The target is a ribbon-helix-helix protein CopG domain-containing protein from Natrialbaceae.

Target sequence: MGRMDHDPSSRVSFGCPDDLLETLDEIADREDMNRSEKLRELVQKEVEAKGDLDAPQPVLPNDERLAEAYRILHERASARHKDKRRVKLEMAKNKLYDNTTPKSAVLDEIIKPLESEGYVSVWAGNQHVWVIVPPMRYTDGEDTVEPGEKAVA

Starting minibinder: SLFSQEEFDRLWETDLAFYWRRYVRLLKAGLPNSAAAQRYKRLLKEAAAMMTDDQFDEFLDRADELENQ

The predicted pose of the binder on its target:
């Protein structure tokens, strides 16, 4: 039986260093993918991250480092049935430090800037300090507010 | 602390989930620094300081129930 499904119509070719491709192939093999499947996955991730221009888009920080950090916090705050919409401050530090931002600088260089822009909020609870991660805002779908919920003079 | 235990207990039973929803609606409207959002945030932060971790999770479950009417 022939295939009845729609197939992609576009092909892409480009040059790539052999050692980079060999490493990509090793990564793909560990995930039970061939090279083409892995490349399609990477393209899809990039498209999902940047979105369709006509679809509602998440409202993210302009700074790329802050935007990535916000996405990481949102994933953590959404992944568990317990501690939903919040991440312990120490866990946030553990998720966000890297070679450029040591753990001791995460609060001042990442979390406080995110808080000042209104993406997260740091709350002291009875037992822990929490990073609160409210539901994500989107460009088109959530602009309407009920009467009386805007700022009152 | 801004709340007595009696005031917290009343807010816990009646109002906190609604304050969360109103705060979130203002954030979604792009108004995180509005006077209303700042007021709800301050109320919620003071109440959260009196919650155990389990109380905080229950408060958010109540807020999710209201959203899912």
């Amino acid at each position: 039986m022939g295939r009845m499904d729609h197939d992609p119509s576009s092909r892409v070719s480009f040059g790539c260093p052999d050692d980079l491709l060999e490493t990509l192939d090793e990564i793909a093999d560990r995930e039970d993918m061939n090279r083409s499947e892995k490349l399609r996955e990477l393209v899809q991730k990039e498209v999902e991250a940047k979105g369709d221009l006509d679809a509602p888009q998440p409202v993210l920080p302009n700074d790329e480092r802050l935007a990535e950090a916000y996405r990481i916090l949102h994933e953590r705050a959404s992944a568990r049935h317990k501690d939903k919409r919040r991440v312990k401050l120490e866990m946030a530090k553990n998720k966000l430090y890297d070679n450029t931002t040591p753990k001791s600088a995460v609060l001042d260089e990442i979390i406080k800037p995110l808080e000042s822009e209104g993406y997260v909020s740091v709350w002291a609870g009875n037992q822990h300090v929490w990073v609160i991660v409210p539901p994500m805002r989107y460009t088109d779908g959530e602009d309407t507010v009920e009467p009386g919920e805007k700022a009152v003079a | 602390s801004l709340f007595s235990q009696e005031e917290f207990d009343r807010l816990w039973e009646t109002d906190l989930a609604f304050y969360w929803r109103r705060y979130v609606r203002l954030l979604k409207a792009g108004l995180p620094n509005s006077a209303a959002a700042q007021r709800y945030k301050r109320l919620l932060k003071e109440a959260a300081a009196m919650m155990t971790d389990d109380q905080f999770d229950e408060f958010l479950d109540r807020a999710d129930e209201l959203e899912n009417q």

All structures and outcomes here were computed, so each verdict is a prediction rather than a laboratory measurement.

## Candidate 1: R22→F/A48→S

In the starting binder, R22 on helix 1 grazed the target's E149, while A48 on helix 2 rested against the target's W123. In this model, R22→F/A48→S appeared to leave the binder far worse at binding, and both mutations were dropped. No reliable pose emerged. A polar serine may suit the tryptophan ring less well than alanine, but either mutation could have been responsible.

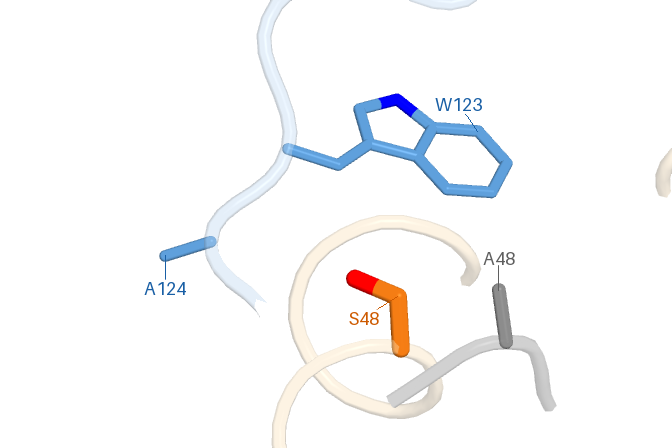
A48→S beside target W123 and A124, with the old side chain gray, the new one orange and target residues blue. Each close-up shows one of several predicted models, with close polar atoms joined by dashes; a bond that most other predictions lack is treated as absent in the text.

## Candidate 2: V24→F/D53→S

The binder's V24, on helix 1, lay against target P135. D53, on helix 3, hydrogen-bonded to target H128 and, through its backbone, to target R86. Predicted binding was greatly diminished by V24→F/D53→S, so the starting design remained the current lead. The model could not place this candidate with confidence. Phenylalanine may have been too bulky, or serine too short to reach H128.

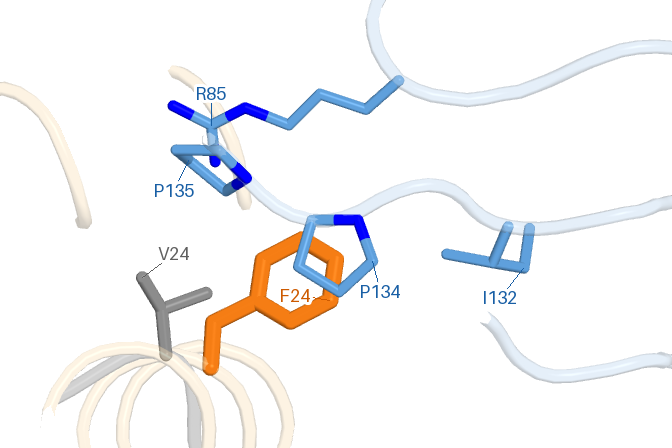
V24→F with target R85, I132, P134 and P135.

## Candidate 3: V24→L/D53→K

The same binder positions changed again: the valine by target P135 and the aspartate bonded to target R86 and H128. Basically, V24→L/D53→K pushed predicted binding sharply downward and was discarded. The pose was again uncertain. Both candidates had removed an acid from a basic neighborhood, which suggests D53 mattered, although both had also enlarged residue 24.

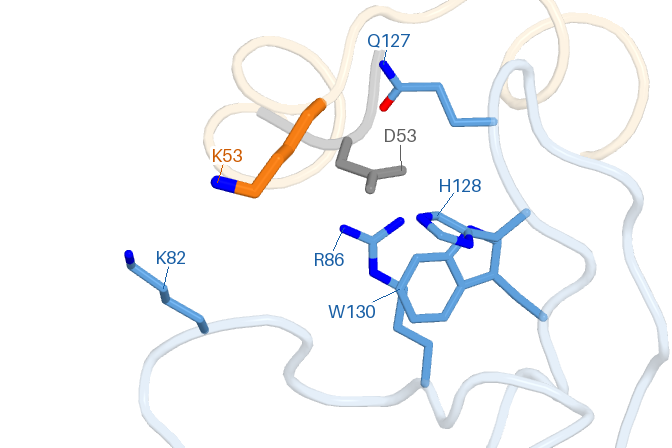
D53→K, laid onto the earlier design's pose, near target K82, R86, Q127, H128 and W130.

## Candidate 4: D57→Q

D57, on the binder's helix 3, formed a salt bridge with target R86 and a hydrogen bond to the backbone of target D83, but also sat close to D83's negative charge. Relative to the current lead, D57→Q was predicted to be highly beneficial for binding, and this candidate became the new lead.

Q57 nestled against target D83, K84 and R86, hydrogen-bonding to R86 and the K84 backbone. A neutral amide probably relieved the repulsion while still offering polar partners to the loop. Elsewhere, binder L2 met target N126, and helix 1 gave up contacts with target I132, P134 and P135 while gaining a hydrogen bond to R137.

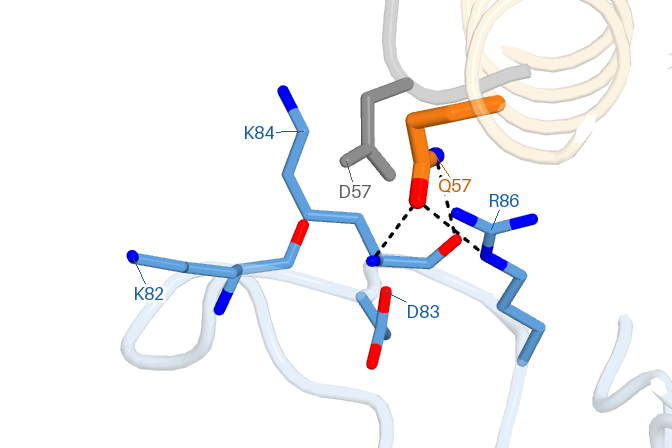
D57→Q among target K82, D83, K84 and R86.

## Candidate 5: D61→E/D64→N

Farther along helix 3 of the new lead, D61 brushed target K84 and D64 formed a salt bridge with target R85. In the model, D61→E/D64→N left the binder much worse at binding, and it was rejected. E61 only skimmed target H81, and N64 kept a hydrogen bond to R85 without the charge pairing. That may have been costly, but binder M51 and D53 also lost hydrogen bonds to target N126 and Q127, and neither mutation was tested alone.

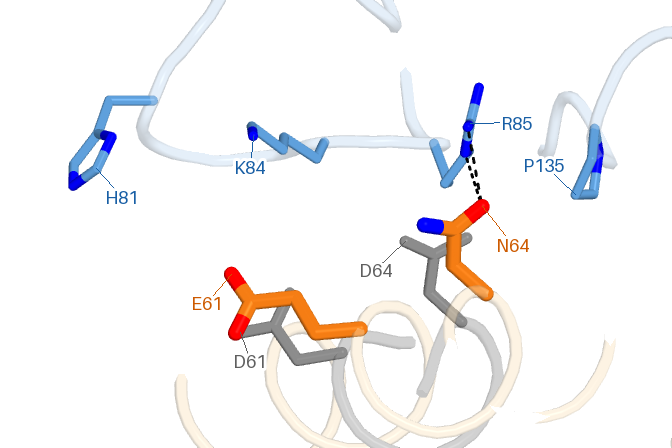
D61→E/D64→N with target H81, K84, R85 and P135.

## Candidate 6: D64→E

Here the binder's D64, the salt-bridge partner of target R85, was lengthened by one carbon. Computed binding was strongly reduced by D64→E, and the lead was unchanged. E64 still paired with R85 and leaned against it, but the pose shifted: binder W20 left target W123, and binder P32 and N33 lost contacts with target E117 and S116. In this background, keeping the bridge with a longer side chain may have displaced the binder.

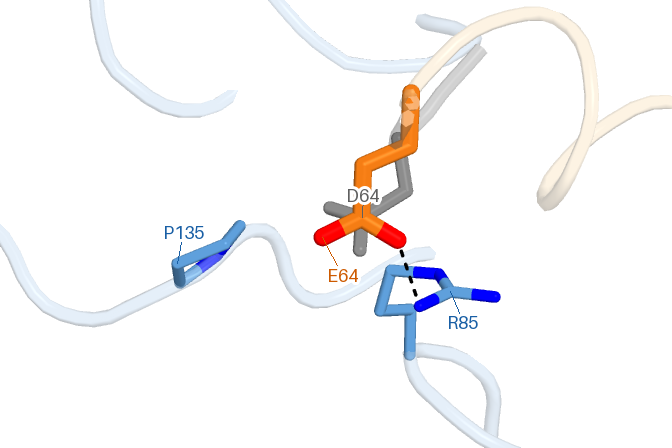
D64→E next to target R85 and P135.

## Candidate 7: Y23→H/F56→Y

Binder Y23, on helix 1, lightly touched target S121 and W123. F56, on helix 3, sat against target W123, G125, W130 and I132. Basically, Y23→H/F56→Y drove predicted binding far downward, and the pair was set aside. No dependable pose was found. Adding a hydroxyl within such a hydrophobic patch is a plausible cause, though the histidine could also have contributed.

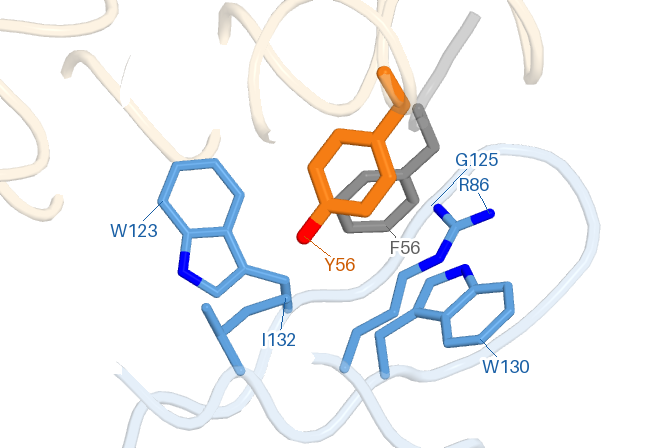
F56→Y surrounded by target R86, W123, G125, W130 and I132.

## Candidate 8: R21→K

R21, on the binder's helix 1, had no consistent contact with the target. Compared with the current lead, R21→K was predicted to be detrimental to binding and was not kept. Lysine found no steady partner either. Binder W20 and L27 regained hydrophobic contacts around target P134, while binder L2 left target N126 and Q57 stopped resting against target K84. Nothing at position 21 itself explained the decline.

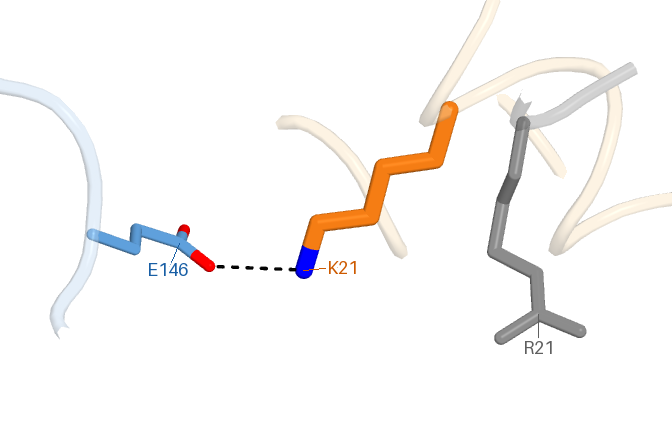
R21→K with target E146.

## Candidate 9: N33→G/K41→L

N33, in a binder loop, hydrogen-bonded to the backbone of target S116, and K41 on helix 2 formed a salt bridge with target E115. In this model, N33→G/K41→L appeared to leave binding about where it was, so the lead stayed. G33 made no lasting contact, but L41 settled against target W123 and binder K45 took over the bridge to E115. Those gains may have offset the losses.

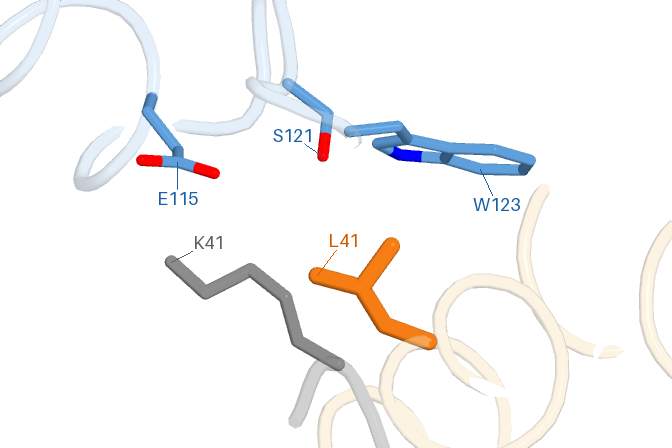
K41→L near target E115, S121 and W123.

## Candidate 10: Q69→E

The binder's last residue, Q69, made no stable contact with the target. Predicted binding was diminished by Q69→E, which was dropped. E69 also stayed clear of the target. Helix 1 regained contacts with target I132, P134 and P135 but lost its bond to R137, and the binder's L2 and Q57 again lost their packing against target N126 and K84. The contacts did not reveal why a terminal charge would do this.

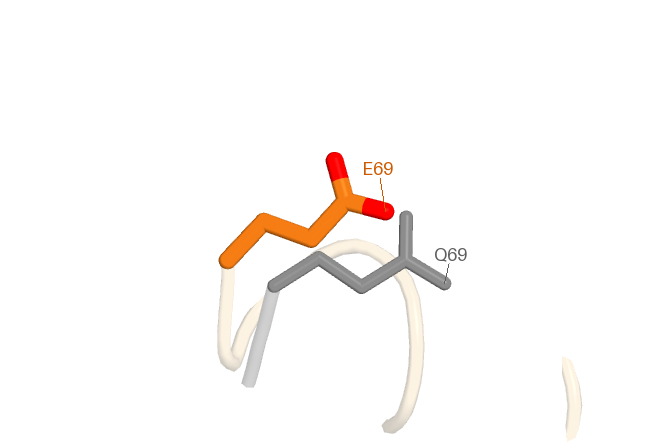
Q69→E, with the old binder laid onto the new pose and no target residue close enough to be drawn.

## Candidate 11: K45→V/T52→S

K45, on the binder's helix 2, lay against target W123 and hydrogen-bonded to the backbone of target V122. Binder loop residue T52 grazed target N126 and Q127. Basically, K45→V/T52→S moved predicted binding nowhere and was not carried forward. V45 kept the W123 contact, while S52 had no regular partner. The pose shifted, costing contacts with target N126 and R137, but binder Y23 engaged target S121 and binder W20 reached target I132, perhaps compensating.

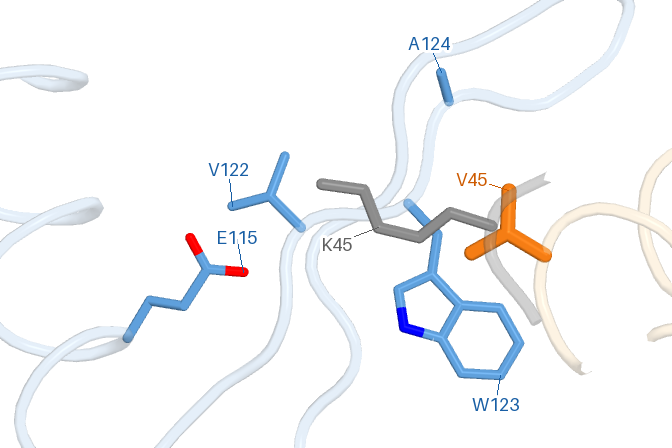
K45→V with target E115, V122, W123 and A124.

## Candidate 12: V24→I/L31→R

In the current lead, neither V24 on helix 1 nor L31 in the following loop touched the target consistently. V24→I/L31→R was predicted to be beneficial for binding, and this candidate took the lead, carrying D57→Q with it. I24 just reached target P134, while R31 had no steady partner. Isoleucine may have added a little hydrophobic contact, but that scarcely explained the gain, and neither mutation could be credited separately.

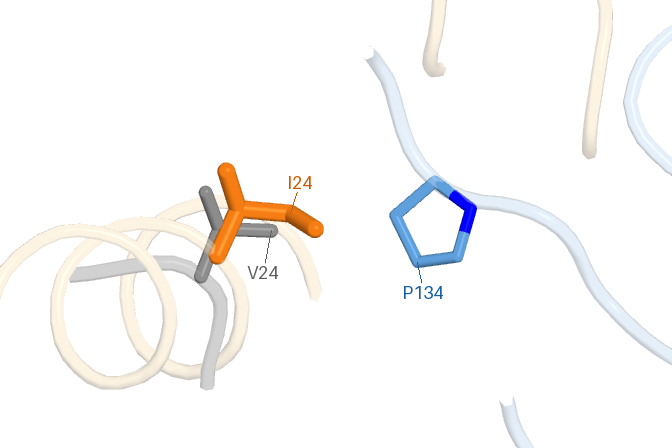
V24→I beside target P134.

## Candidate 13: K41→Q

The binder's K41 now made only glancing contact with target E115, S121 and W123. In the model, K41→Q left the binder far worse at binding and was rejected. Q41 hydrogen-bonded to S121. Binder K45 formed a bridge to E115 but lost its bond to target V122, and the L2 contact with target N126 and Q57 packing against target K84 disappeared. Lost charge alone seemed an unlikely cause, since leucine had been tolerated alongside N33→G. Glutamine's new bond may instead have favored a poorer fit.

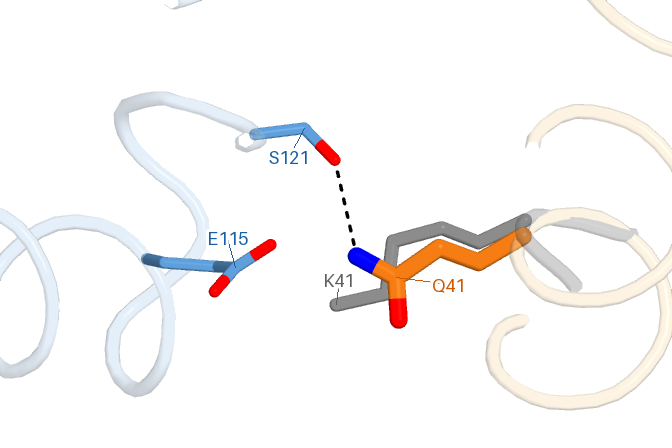
K41→Q near target E115 and S121, with the old binder laid onto the new pose.

## Candidate 14: Q57→H

Here the mutation fell on binder Q57, which lay against target D83, K84 and R86 and hydrogen-bonded to the latter two. Computed binding was severely weakened by Q57→H, so glutamine stayed. The model gave no trustworthy pose. Histidine is also polar and largely neutral, but its rigid ring probably could not reproduce the reach and bonding geometry of a flexible amide.

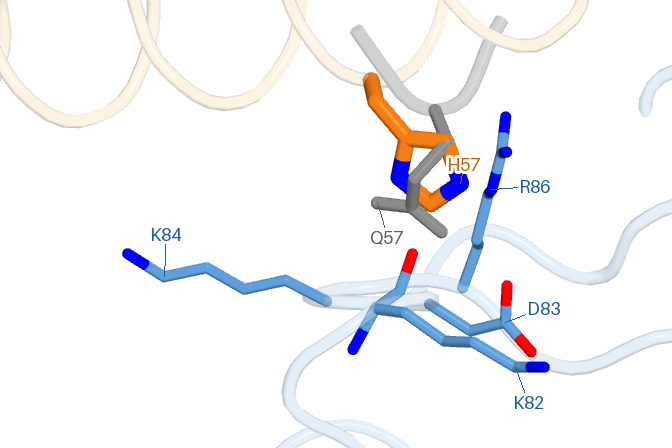
Q57→H among target K82, D83, K84 and R86.

## Candidate 15: A47→S/D64→E

A47, on the binder's helix 2, had no steady target contact, while D64 still formed its salt bridge with target R85. Basically, A47→S/D64→E left predicted binding level, and the lead was retained. S47 made no consistent contact. E64 rested against R85, binder E67 supplied the salt bridge instead, and binder L60 lost touch with R85. D64→E had been far more damaging in candidate 6, so its effect apparently depended on A47→S, the newer lead, or both.

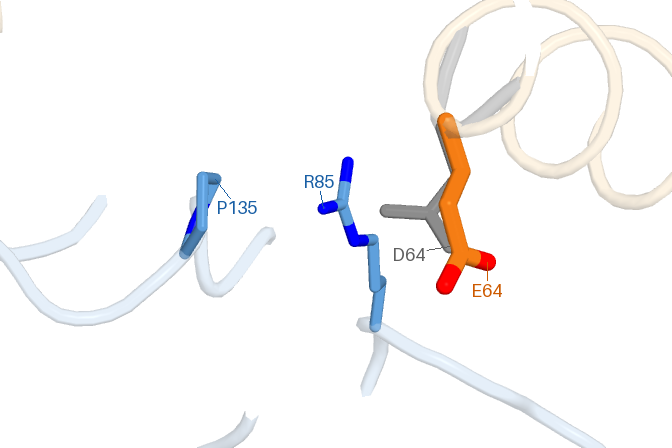
D64→E with target R85 and P135.

## Candidate 16: K41→Q/D54→E

Binder K41 skimmed target E115, S121 and W123, and D54 on helix 3 had no lasting partner. Relative to the current lead, K41→Q/D54→E was predicted to be very detrimental to binding and was discarded. Q41 again bonded to S121, while E54 only brushed target Q127. The binder's L2 and Q57 once more lost packing against target N126 and K84. The resemblance to candidate 13 suggested that glutamine was the main problem.

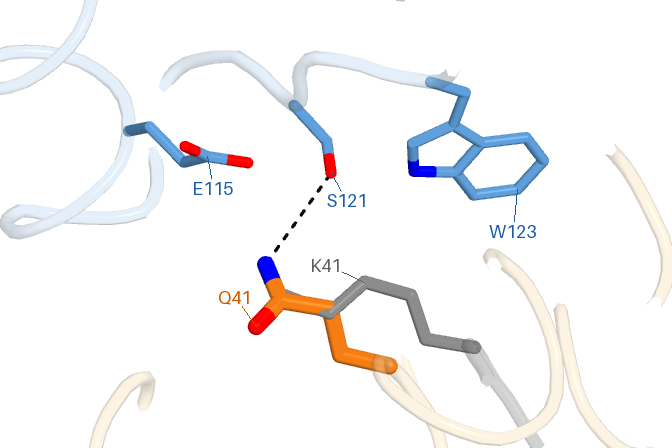
K41→Q near target E115, S121 and W123.

## What this target wants

The best design was candidate 12, carrying V24→I/L31→R/D57→Q. It had a confidently modelled interface and far better predicted binding than the start.

Final sequence: SLFSQEEFDRLWETDLAFYWRRYIRLLKAGRPNSAAAQRYKRLLKEAAAMMTDDQFQEFLDRADELENQ

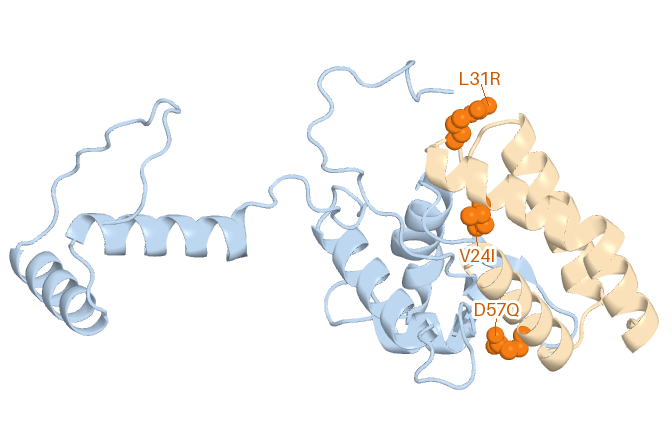
The final complex, with the target pale blue, the binder pale orange and side chains that differ from the start as orange spheres.

The predictions favored hydrophobic cover for the target's W123, supplied by binder W20, L44, F56, F59 and the aliphatic stem of K45. F56 also reached target W130 and I132, with L60 alongside at I132. The backbones of binder A49 and M51 added hydrogen bonds to target A124 and N126.

Along helix 3, the favored pattern was aspartate at binder position 53, near target H128, glutamine at 57, against the target's D83 to R86 stretch, and aspartate at 64, facing target R85. Position 57 gave the clearest lesson: despite the basic residues nearby, a flexible, neutral amide did far better than an acid or a histidine. Isoleucine at 24 and arginine at 31 were favored as a pair.

The predictions argued against glutamine at binder position 41 and, less directly because other mutations came with them, against replacing D53 or adding hydroxyls at 48 and 56. They also called for caution with mild-looking changes, since D64→E depended on context, and R21→K and Q69→E lowered predicted binding without steadily touching the target.